Interviewer: A tyrosine sits on a helix beside a sheet, with lysines and arginines around the site's edges. What protein is this?

Designer: Our target, the ribonuclease P protein component from Gemmataceae. All structures and binding effects here come from computation, not measurement.

Interviewer: The target sequence is: MDPTRDDRRPLPFPQTLRLKAPAQFQAVYDRKKSVSDERLIVYAGENGLPHARLGVSVSRKVGGAVLRNWYKRLFREAFRLSQHDLPAGVDLIMIPRPGPEPTVVQLQASLVKLAAQAAKRLAAPPRGPAPSPAPPPAPAEARP

The starting minibinder, of 64 residues, is: DEDDAIVEIAAHYAEFLLENYPDITQAEFSRRASDRLADFAGGDAKKAAKFESVFSSVWREFRR

In silico complex, binder last:
Amino acid sequence: MDPTRDDRRPLPFPQTLRLKAPAQFQAVYDRKKSVSDERLIVYAGENGLPHARLGVSVSRKVGGAVLRNWYKRLFREAFRLSQHDLPAGVDLIMIPRPGPEPTVVQLQASLVKLAAQAAKRLAAPPRGPAPSPAPPPAPAEARP
Amino acid sequence: DEDDAIVEIAAHYAEFLLENYPDITQAEFSRRASDRLADFAGGDAKKAAKFESVFSSVWREFRR
């Protein structure tokens, strides 16, 4: 890769761009904004940050561990290469669909398109932001 | 295919719960399935039955 010295080396993918805690995944699932095409299902939720974050979910029914890890690496690479084309302020969960194995380029195209669609749905009119108090941000069980 | 999406959604959410909440009871697992189902399926009985079937299948396979 030495003579090609392309820009992919300066594209960092630190842990701060990844969903790690179960509560982060749960918050995105609870937002219920999903979109899909023939390759991906993408969930989105607001994160309040100046960038997107990625969570990857690959079910056992996709295949064995080698194949699942291959999908995870592929999804991470597609996200890393697409950083500048994704909406800021959203957490994204990428879920593969059954079908032919995609290329990174195909996944980038799907991810950019679907993330934009999901972000538009997140921006849809709110359903009562002012008068009803939201559930406590901490779990109610933790505050007796 | 929306039916295929239901299977993928149910399987991934069920596996997420079991992997990240290893002490979850079957009753709590079923209650979380019902909450997700109500919001996702929109009252469609076929989607609901498929969702529940996938959830039950994942529970049995993870617990065994």
């Amino acid at each position: 890769m030495d003579p090609t010295r392309d820009d992919r080396r300066p594209l960092p993918f630190p842990q701060t761009l990844r969903l790690k805690a179960p509560a982060q995944f749960q918050a995105v699932y609870d937002r219920k904004k999903s979109v899909s095409d023939e390759r991906l299902i993408v969930y989105a939720g607001e994160n309040g940050l100046p960038h997107a974050r990625l969570g990857v979910s690959v079910s056992r029914k996709v295949g064995g561990a080698v194949l699942r890890n291959w999908y995870k690496r592929l999804f991470r690479e597609a996200f890393r290469l697409s950083q500048h084309d994704l909406p800021a302020g959203v957490d994204l969960i990428m879920i593969p669909r059954p079908g032919p194995e995609p290329t990174v380029v195909q996944l980038q195209a799907s991810l950019v398109k679907l993330a934009a669609q999901a972000a538009k749905r997140l921006a849809a009119p709110p359903r009562g932001p002012a008068p009803s108090p939201a559930p406590p941000p901490a779990p109610a069980e933790a505050r007796p | 295919d929306e039916d295929d999406a239901i299977v993928e959604i149910a399987a991934h959410y069920a596996e997420f719960l079991l992997e990240n909440y290893p002490d979850i009871t079957q009753a709590e697992f079923s209650r979380r399935a019902s909450d997700r189902l109500a919001d996702f399926a929109g009252g469609d009985a076929k989607k609901a039955a498929k969702f529940e079937s996938v959830f039950s299948s994942v529970w049995r396979e993870f617990r065994r």

One variant combines Tyr13Phe and Asp39Asn. Binder Tyr13 hydrogen-bonds to target Gln26 and rests on that tyrosine, Tyr29, while Asp39 forms a salt bridge with target Lys32. What happens?

Designer: The pair is predicted to weaken binding relative to the template, meaning the best design so far. No reliable pose emerges, though losing the hydroxyl, the charge or both may matter. Only improvements carry forward.

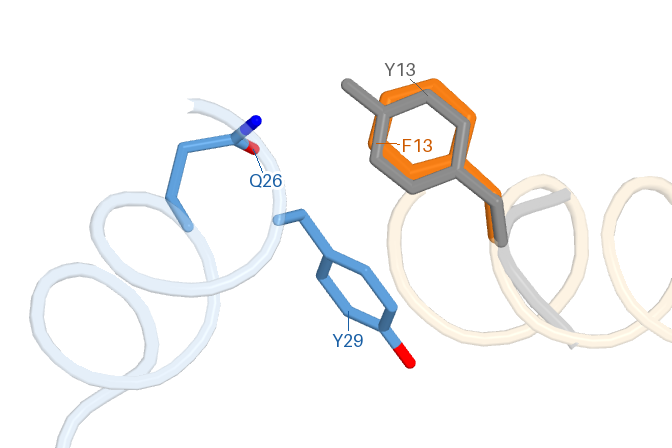
Tyr13Phe is overlaid on the earlier pose, with the old side chain gray, the new one orange, and target Gln26 and Tyr29 blue. These views use one predicted model apiece and draw its polar contacts as dashes; the text goes by what most predictions agree on, which may be fewer bonds.

Interviewer: What about Ala5Thr with Arg36Glu? Ala5 grazes target Ile41 and Arg97, and Arg36 hydrogen-bonds to the target's Tyr29 backbone.

Designer: Predicted binding is about unchanged. Thr5 and binder Glu8 gain polar contacts with target Arg97, but Glu36 approaches the negative target Asp30, and binder Asp39 loses its salt bridge. Gains and losses may cancel.

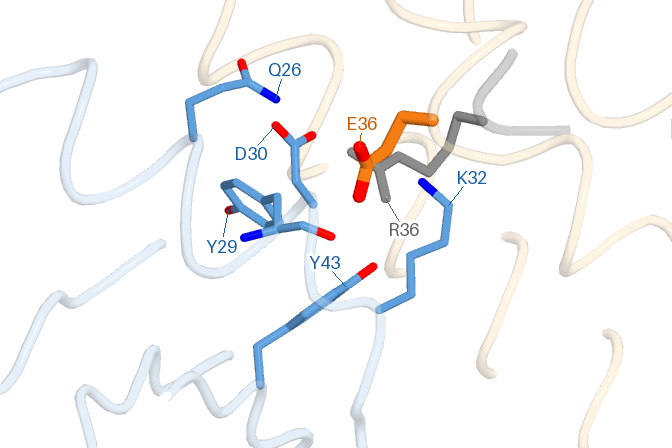
Arg36Glu is shown with target Tyr29, Asp30 and Lys32.

Interviewer: And Ala5Phe with Phe16Trp? Ala5 makes only glancing contact, whereas Phe16 nestles among target Pro22, Phe25, Gln26 and Tyr29.

Designer: This variant is predicted to weaken binding. Its placement is uncertain, so crowding by either larger side chain is only a guess.

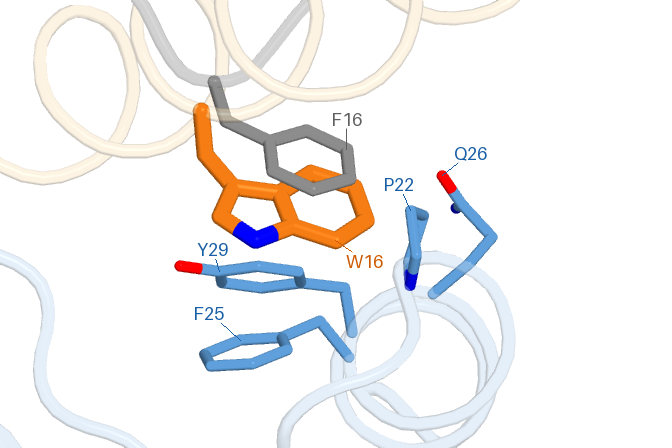
Phe16Trp is shown with target Pro22, Phe25, Gln26 and Tyr29.

Interviewer: Glu8 lies against target Ile41 and Pro98, and Glu15 hydrogen-bonds to target Ser59 and the Arg60 backbone. How do Glu8Thr and Glu15Met fare?

Designer: Together they are predicted to weaken binding. There is no dependable structure, but removing two acids probably suits this basic surface poorly.

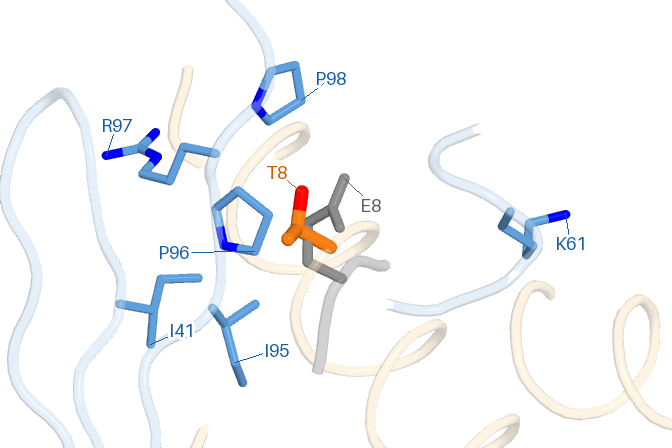
Glu8Thr appears with target Ile41, Arg97 and Pro98.

Interviewer: Take His12Ser with Arg36Gln. His12 hydrogen-bonds to the target backbone at Ser57 and Ser59 and touches Val58 and Ile95; Arg36 bonds to that backbone at Tyr29.

Designer: These are predicted to strengthen binding greatly, and both enter the template. Ser12 touches target Ile95, while Gln36 keeps the backbone bond and adds a hydrogen bond to target Tyr43. Serine may fit more easily against the sheet, and glutamine removes a positive charge near target Lys32, but neither can take sole credit.

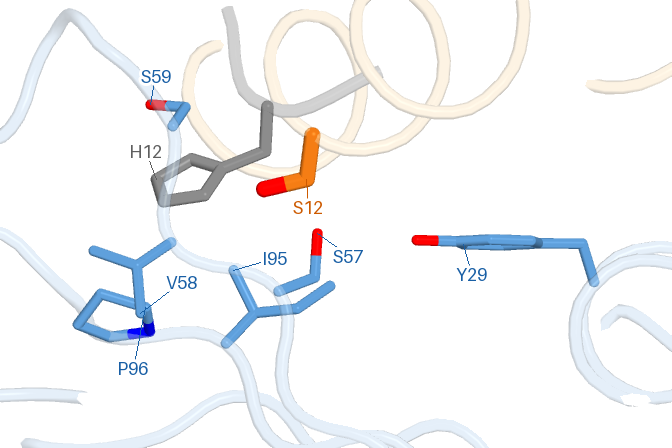
His12Ser is shown with target Tyr29, Ser57, Ser59 and Ile95.

Interviewer: What does Phe40Lys do alone? Phe40 only brushes target Ser34 and Tyr43.

Designer: It is predicted to strengthen binding and joins the template. Lys40 hydrogen-bonds to target Ser34 and the Lys32 backbone while lying against Tyr43. Its carbon chain apparently supplies packing while its amine reaches partners that a phenyl ring cannot satisfy.

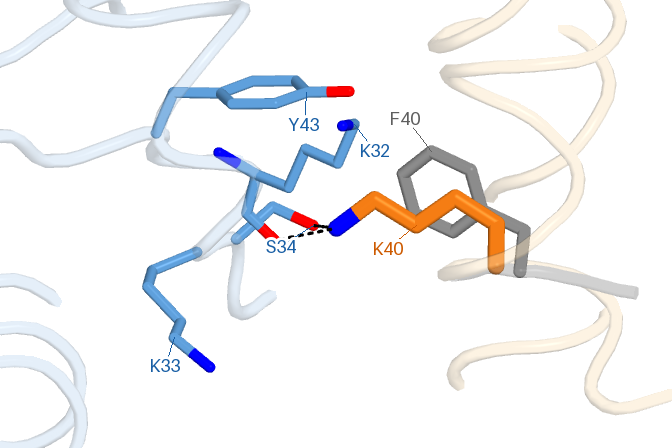
Phe40Lys appears with target Lys32, Ser34 and Tyr43.

Interviewer: And Ala5Ile, with Ala5 now resting on target Ile41 and Arg97?

Designer: Binding is predicted to stay much the same, so alanine remains. Isoleucine meets the same partners, suggesting that extra bulk adds little here.

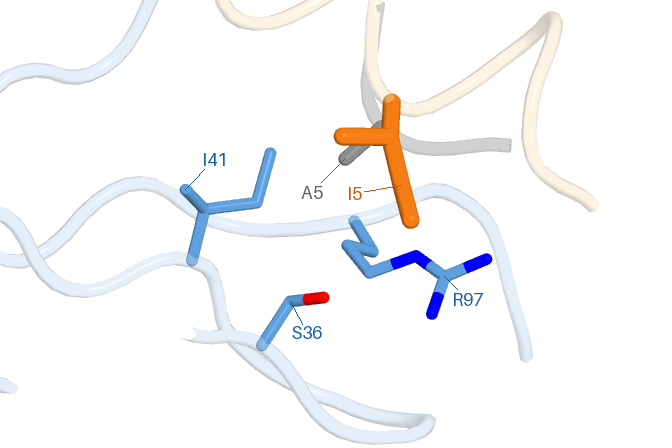
Ala5Ile is shown with target Ser36, Ile41 and Arg97.

Interviewer: Consider Leu17Glu with Asp39Leu. Leu17 scarcely reaches target Gln26, and Asp39 leans on target Lys32.

Designer: The combination is predicted to weaken binding sharply. No trustworthy pose results. Glutamate might disturb the binder's own packing, or leucine might be a poor neighbour for the lysine's charge.

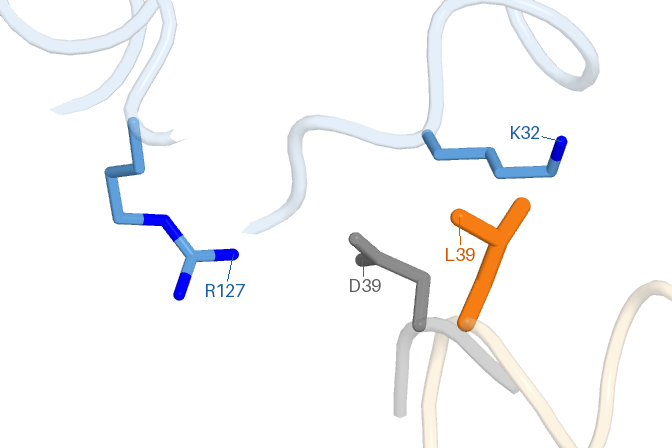
Asp39Leu is overlaid on the earlier pose, with target Lys32 and Arg127.

Interviewer: How about Ile9Tyr and Glu15Tyr? Ile9 contacts target Ile41 and Tyr43, while Glu15 bonds to target Ser59 and Arg60.

Designer: They are predicted to weaken binding. Tyr9 gains a hydrogen bond to target Ser34, but Tyr15 lacks the glutamate's bonds, and binder Lys40 loses its backbone bond. Those losses plausibly outweigh the gain.

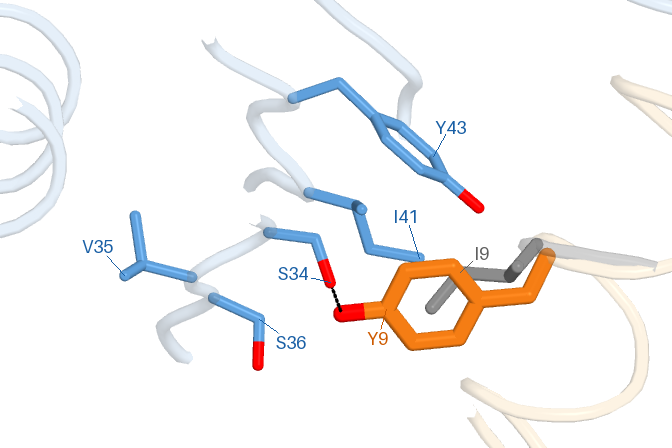
Ile9Tyr appears with target Ser34, Ile41 and Tyr43.

Interviewer: Glu15Lys replaces that same loop-binding glutamate, paired with Leu17His at the fringe of target Gln26. The result?

Designer: This pair is predicted to weaken binding greatly. The pose shifts, Lys15 touches target Val58 and Ser59 without hydrogen bonds, and His17 remains marginal. Binder Tyr13 and Lys40 also lose hydrogen bonds. Charge reversal near target Arg60 may contribute.

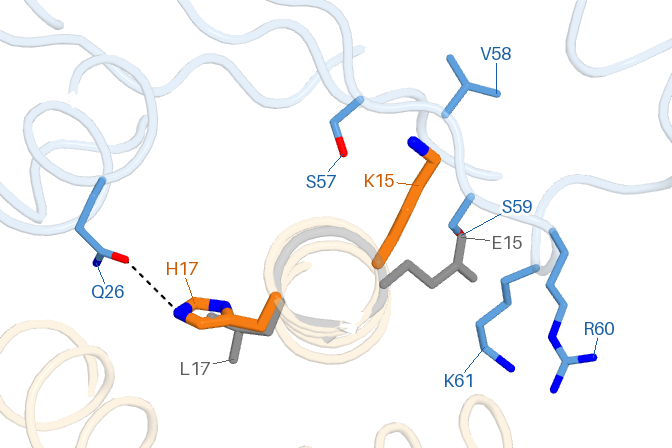
Glu15Lys and Leu17His are shown with target Gln26, Val58, Ser59 and Arg60.

Interviewer: What of Ala5Met and Asn20Ala? Ala5 meets target Ile41 and Arg97, and Asn20 meets target Pro22.

Designer: The prediction is essentially unchanged binding. Both positions keep their partners. Among other shifts, target Ser59 hydrogen-bonds to binder Glu8 instead of Glu15, perhaps an even trade.

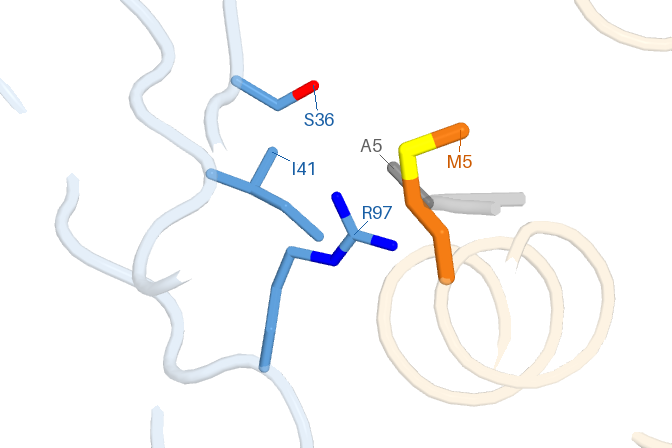
Ala5Met appears with target Ser36, Ile41 and Arg97.

Interviewer: Then Phe16Tyr with Gln36Tyr? Phe16 occupies the patch around target Phe25, and Gln36 bonds to target Tyr43 and the Tyr29 backbone.

Designer: The two tyrosines are predicted to weaken binding substantially. The pose is unresolved; a hydroxyl in a largely nonpolar patch or a bulky ring replacing the amide could be responsible.

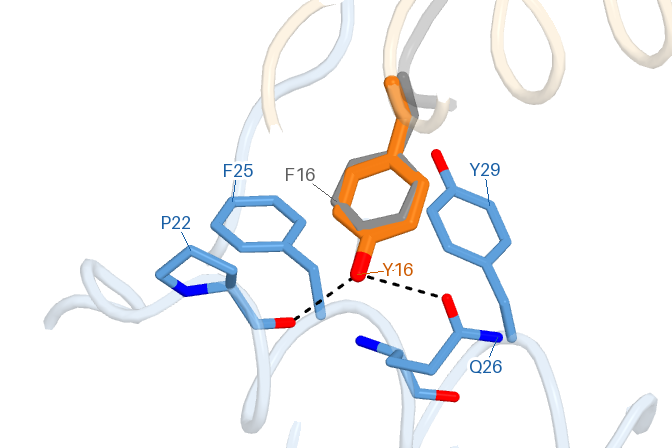
Phe16Tyr is shown with target Pro22, Phe25, Gln26 and Tyr29.

Interviewer: Asn20 touches target Pro22, and Asp39 touches target Lys32. What follows from Asn20His with Asp39Lys?

Designer: Binding is predicted to weaken markedly. Both contacts persist, but hydrogen bonds from binder Tyr21 to target Gln26 and from binder Lys40 to the target backbone disappear. Repulsion between Lys39 and target Lys32 is a plausible factor.

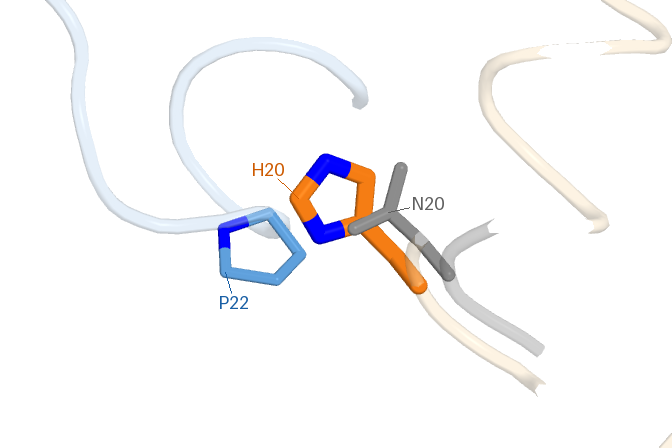
Asn20His appears beside target Pro22.

Interviewer: And Asp35Glu with Gln36Met? Asp35 forms a salt bridge with target Lys32 near Asp30, while Gln36 links target Tyr29 and Tyr43.

Designer: These replacements are predicted to weaken binding. Met36 touches both tyrosines without hydrogen bonds, and Glu35 loses the bridge while staying near target Asp30. Packing seems not to repay the lost polar contacts.

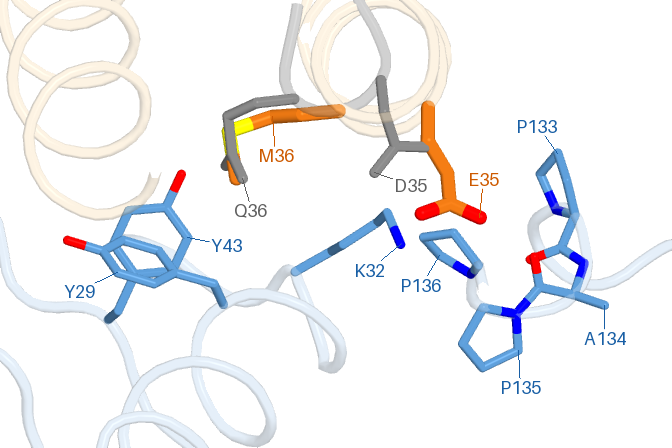
Gln36Met and Asp35Glu are shown with target Tyr29, Lys32 and Tyr43.

Interviewer: Suppose Phe16Leu, in the patch around target Phe25, accompanies Glu61Leu, where binder Glu61 forms a salt bridge with target Lys61.

Designer: That is predicted to weaken binding. Leu16 keeps the same neighbours, and Leu61 merely touches the lysine. New salt bridges form elsewhere, but binder Tyr13 and Glu15 lose hydrogen bonds to target Gln26 and Ser59, respectively. Either the missing ring or the missing charge could matter.

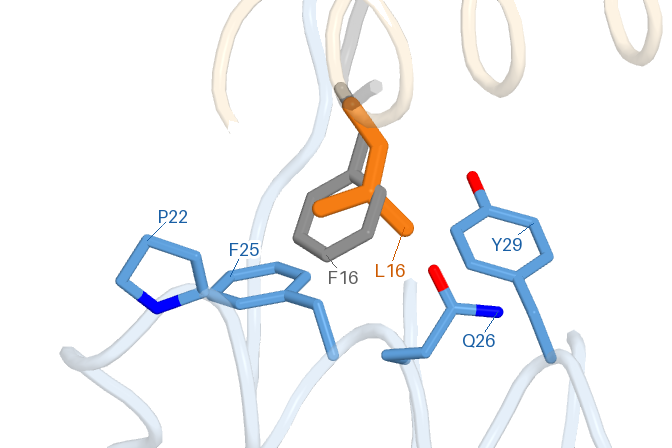
Phe16Leu appears with target Pro22, Phe25, Gln26 and Tyr29.

Interviewer: What about Asp39Glu with Ser53Glu? Asp39 rests on target Lys32, and Ser53 has no lasting target contact.

Designer: The pair is predicted to strengthen binding and is kept in the template. Glu39 still touches target Lys32, binder Lys40 now packs there too, and Glu53 finds no stable partner. These contacts explain little, though added negative charge may suit the basic target.

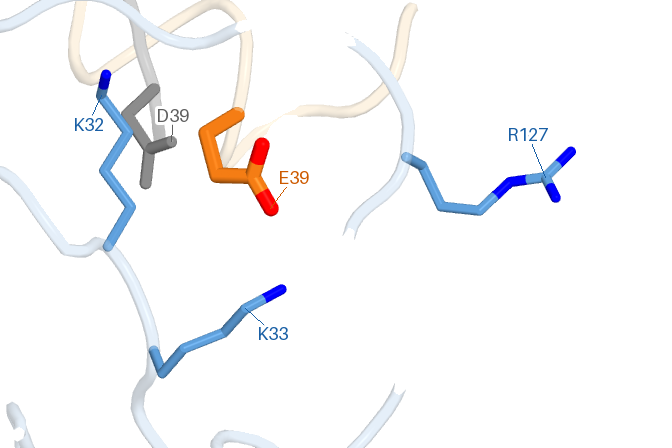
Asp39Glu is shown with target Lys32, Lys33 and Arg127.

Interviewer: And Ile9Val with Asp35Glu? Ile9 sits against target Ile41 and Tyr43, and Asp35 pairs with target Lys32.

Designer: This variant is predicted to weaken binding. Val9 keeps its partners, but Glu35 loses the salt bridge, and binder Glu8 loses its own to target Arg97. Both variants containing Asp35Glu suggest that the shorter acid fits better, although neither isolates it.

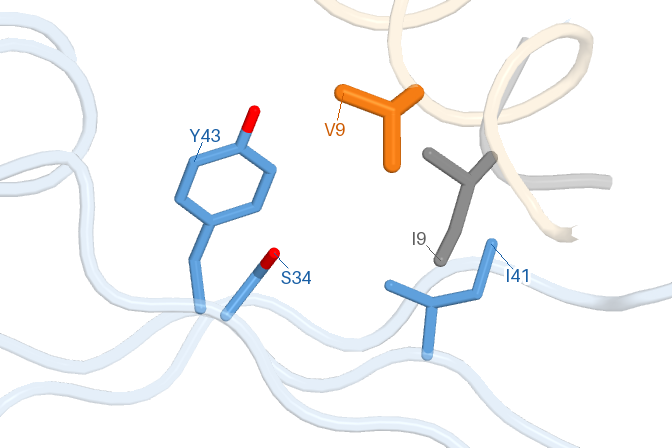
Ile9Val appears with target Ser34, Ile41 and Tyr43.

Interviewer: Which design comes out best overall?

Designer: The one carrying His12Ser, Arg36Gln, Asp39Glu, Phe40Lys and Ser53Glu. Together these are predicted to strengthen binding greatly over the start, with a confidently modelled interface. Its sequence is: DEDDAIVEIAASYAEFLLENYPDITQAEFSRRASDQLAEKAGGDAKKAAKFEEVFSSVWREFRR

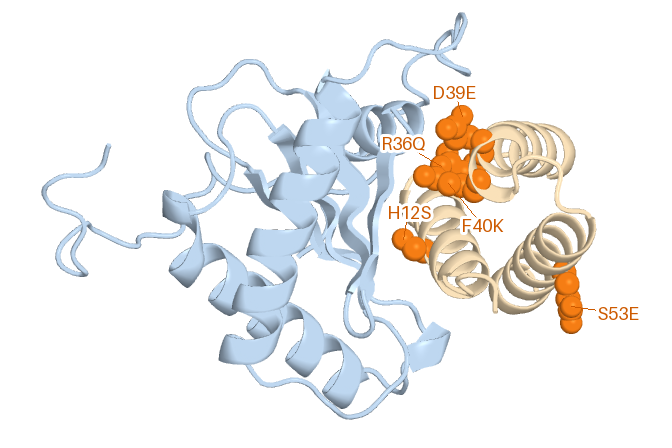
The final complex shows the target pale blue and the binder pale orange, with side chains that differ from the start as orange spheres.

Interviewer: So what does this target want from a binder?

Designer: On the binder's first helix, the predictions favor Phe16 and Tyr13 against the target helix bearing Tyr29, and Ile9 against target Ile41 and Tyr43. They favor a small polar Ser12, which in the final model hydrogen-bonds to target Tyr29 and Ser57, and acids at 8 and 15 facing target Arg97 and the Ser59 loop. Position 5 tolerates several side chains without evident gain.

On the second helix, they favor Asp35 and Glu39 around target Lys32, a neutral hydrogen-bonding amide at 36, and Lys40 reaching target Ser34, the only improvement isolated by a single replacement. They lean against positive charge at 15 or 39, replacing Phe16 or Leu17, and trading hydrogen bonds for bulk, though those cautions all rest on paired replacements.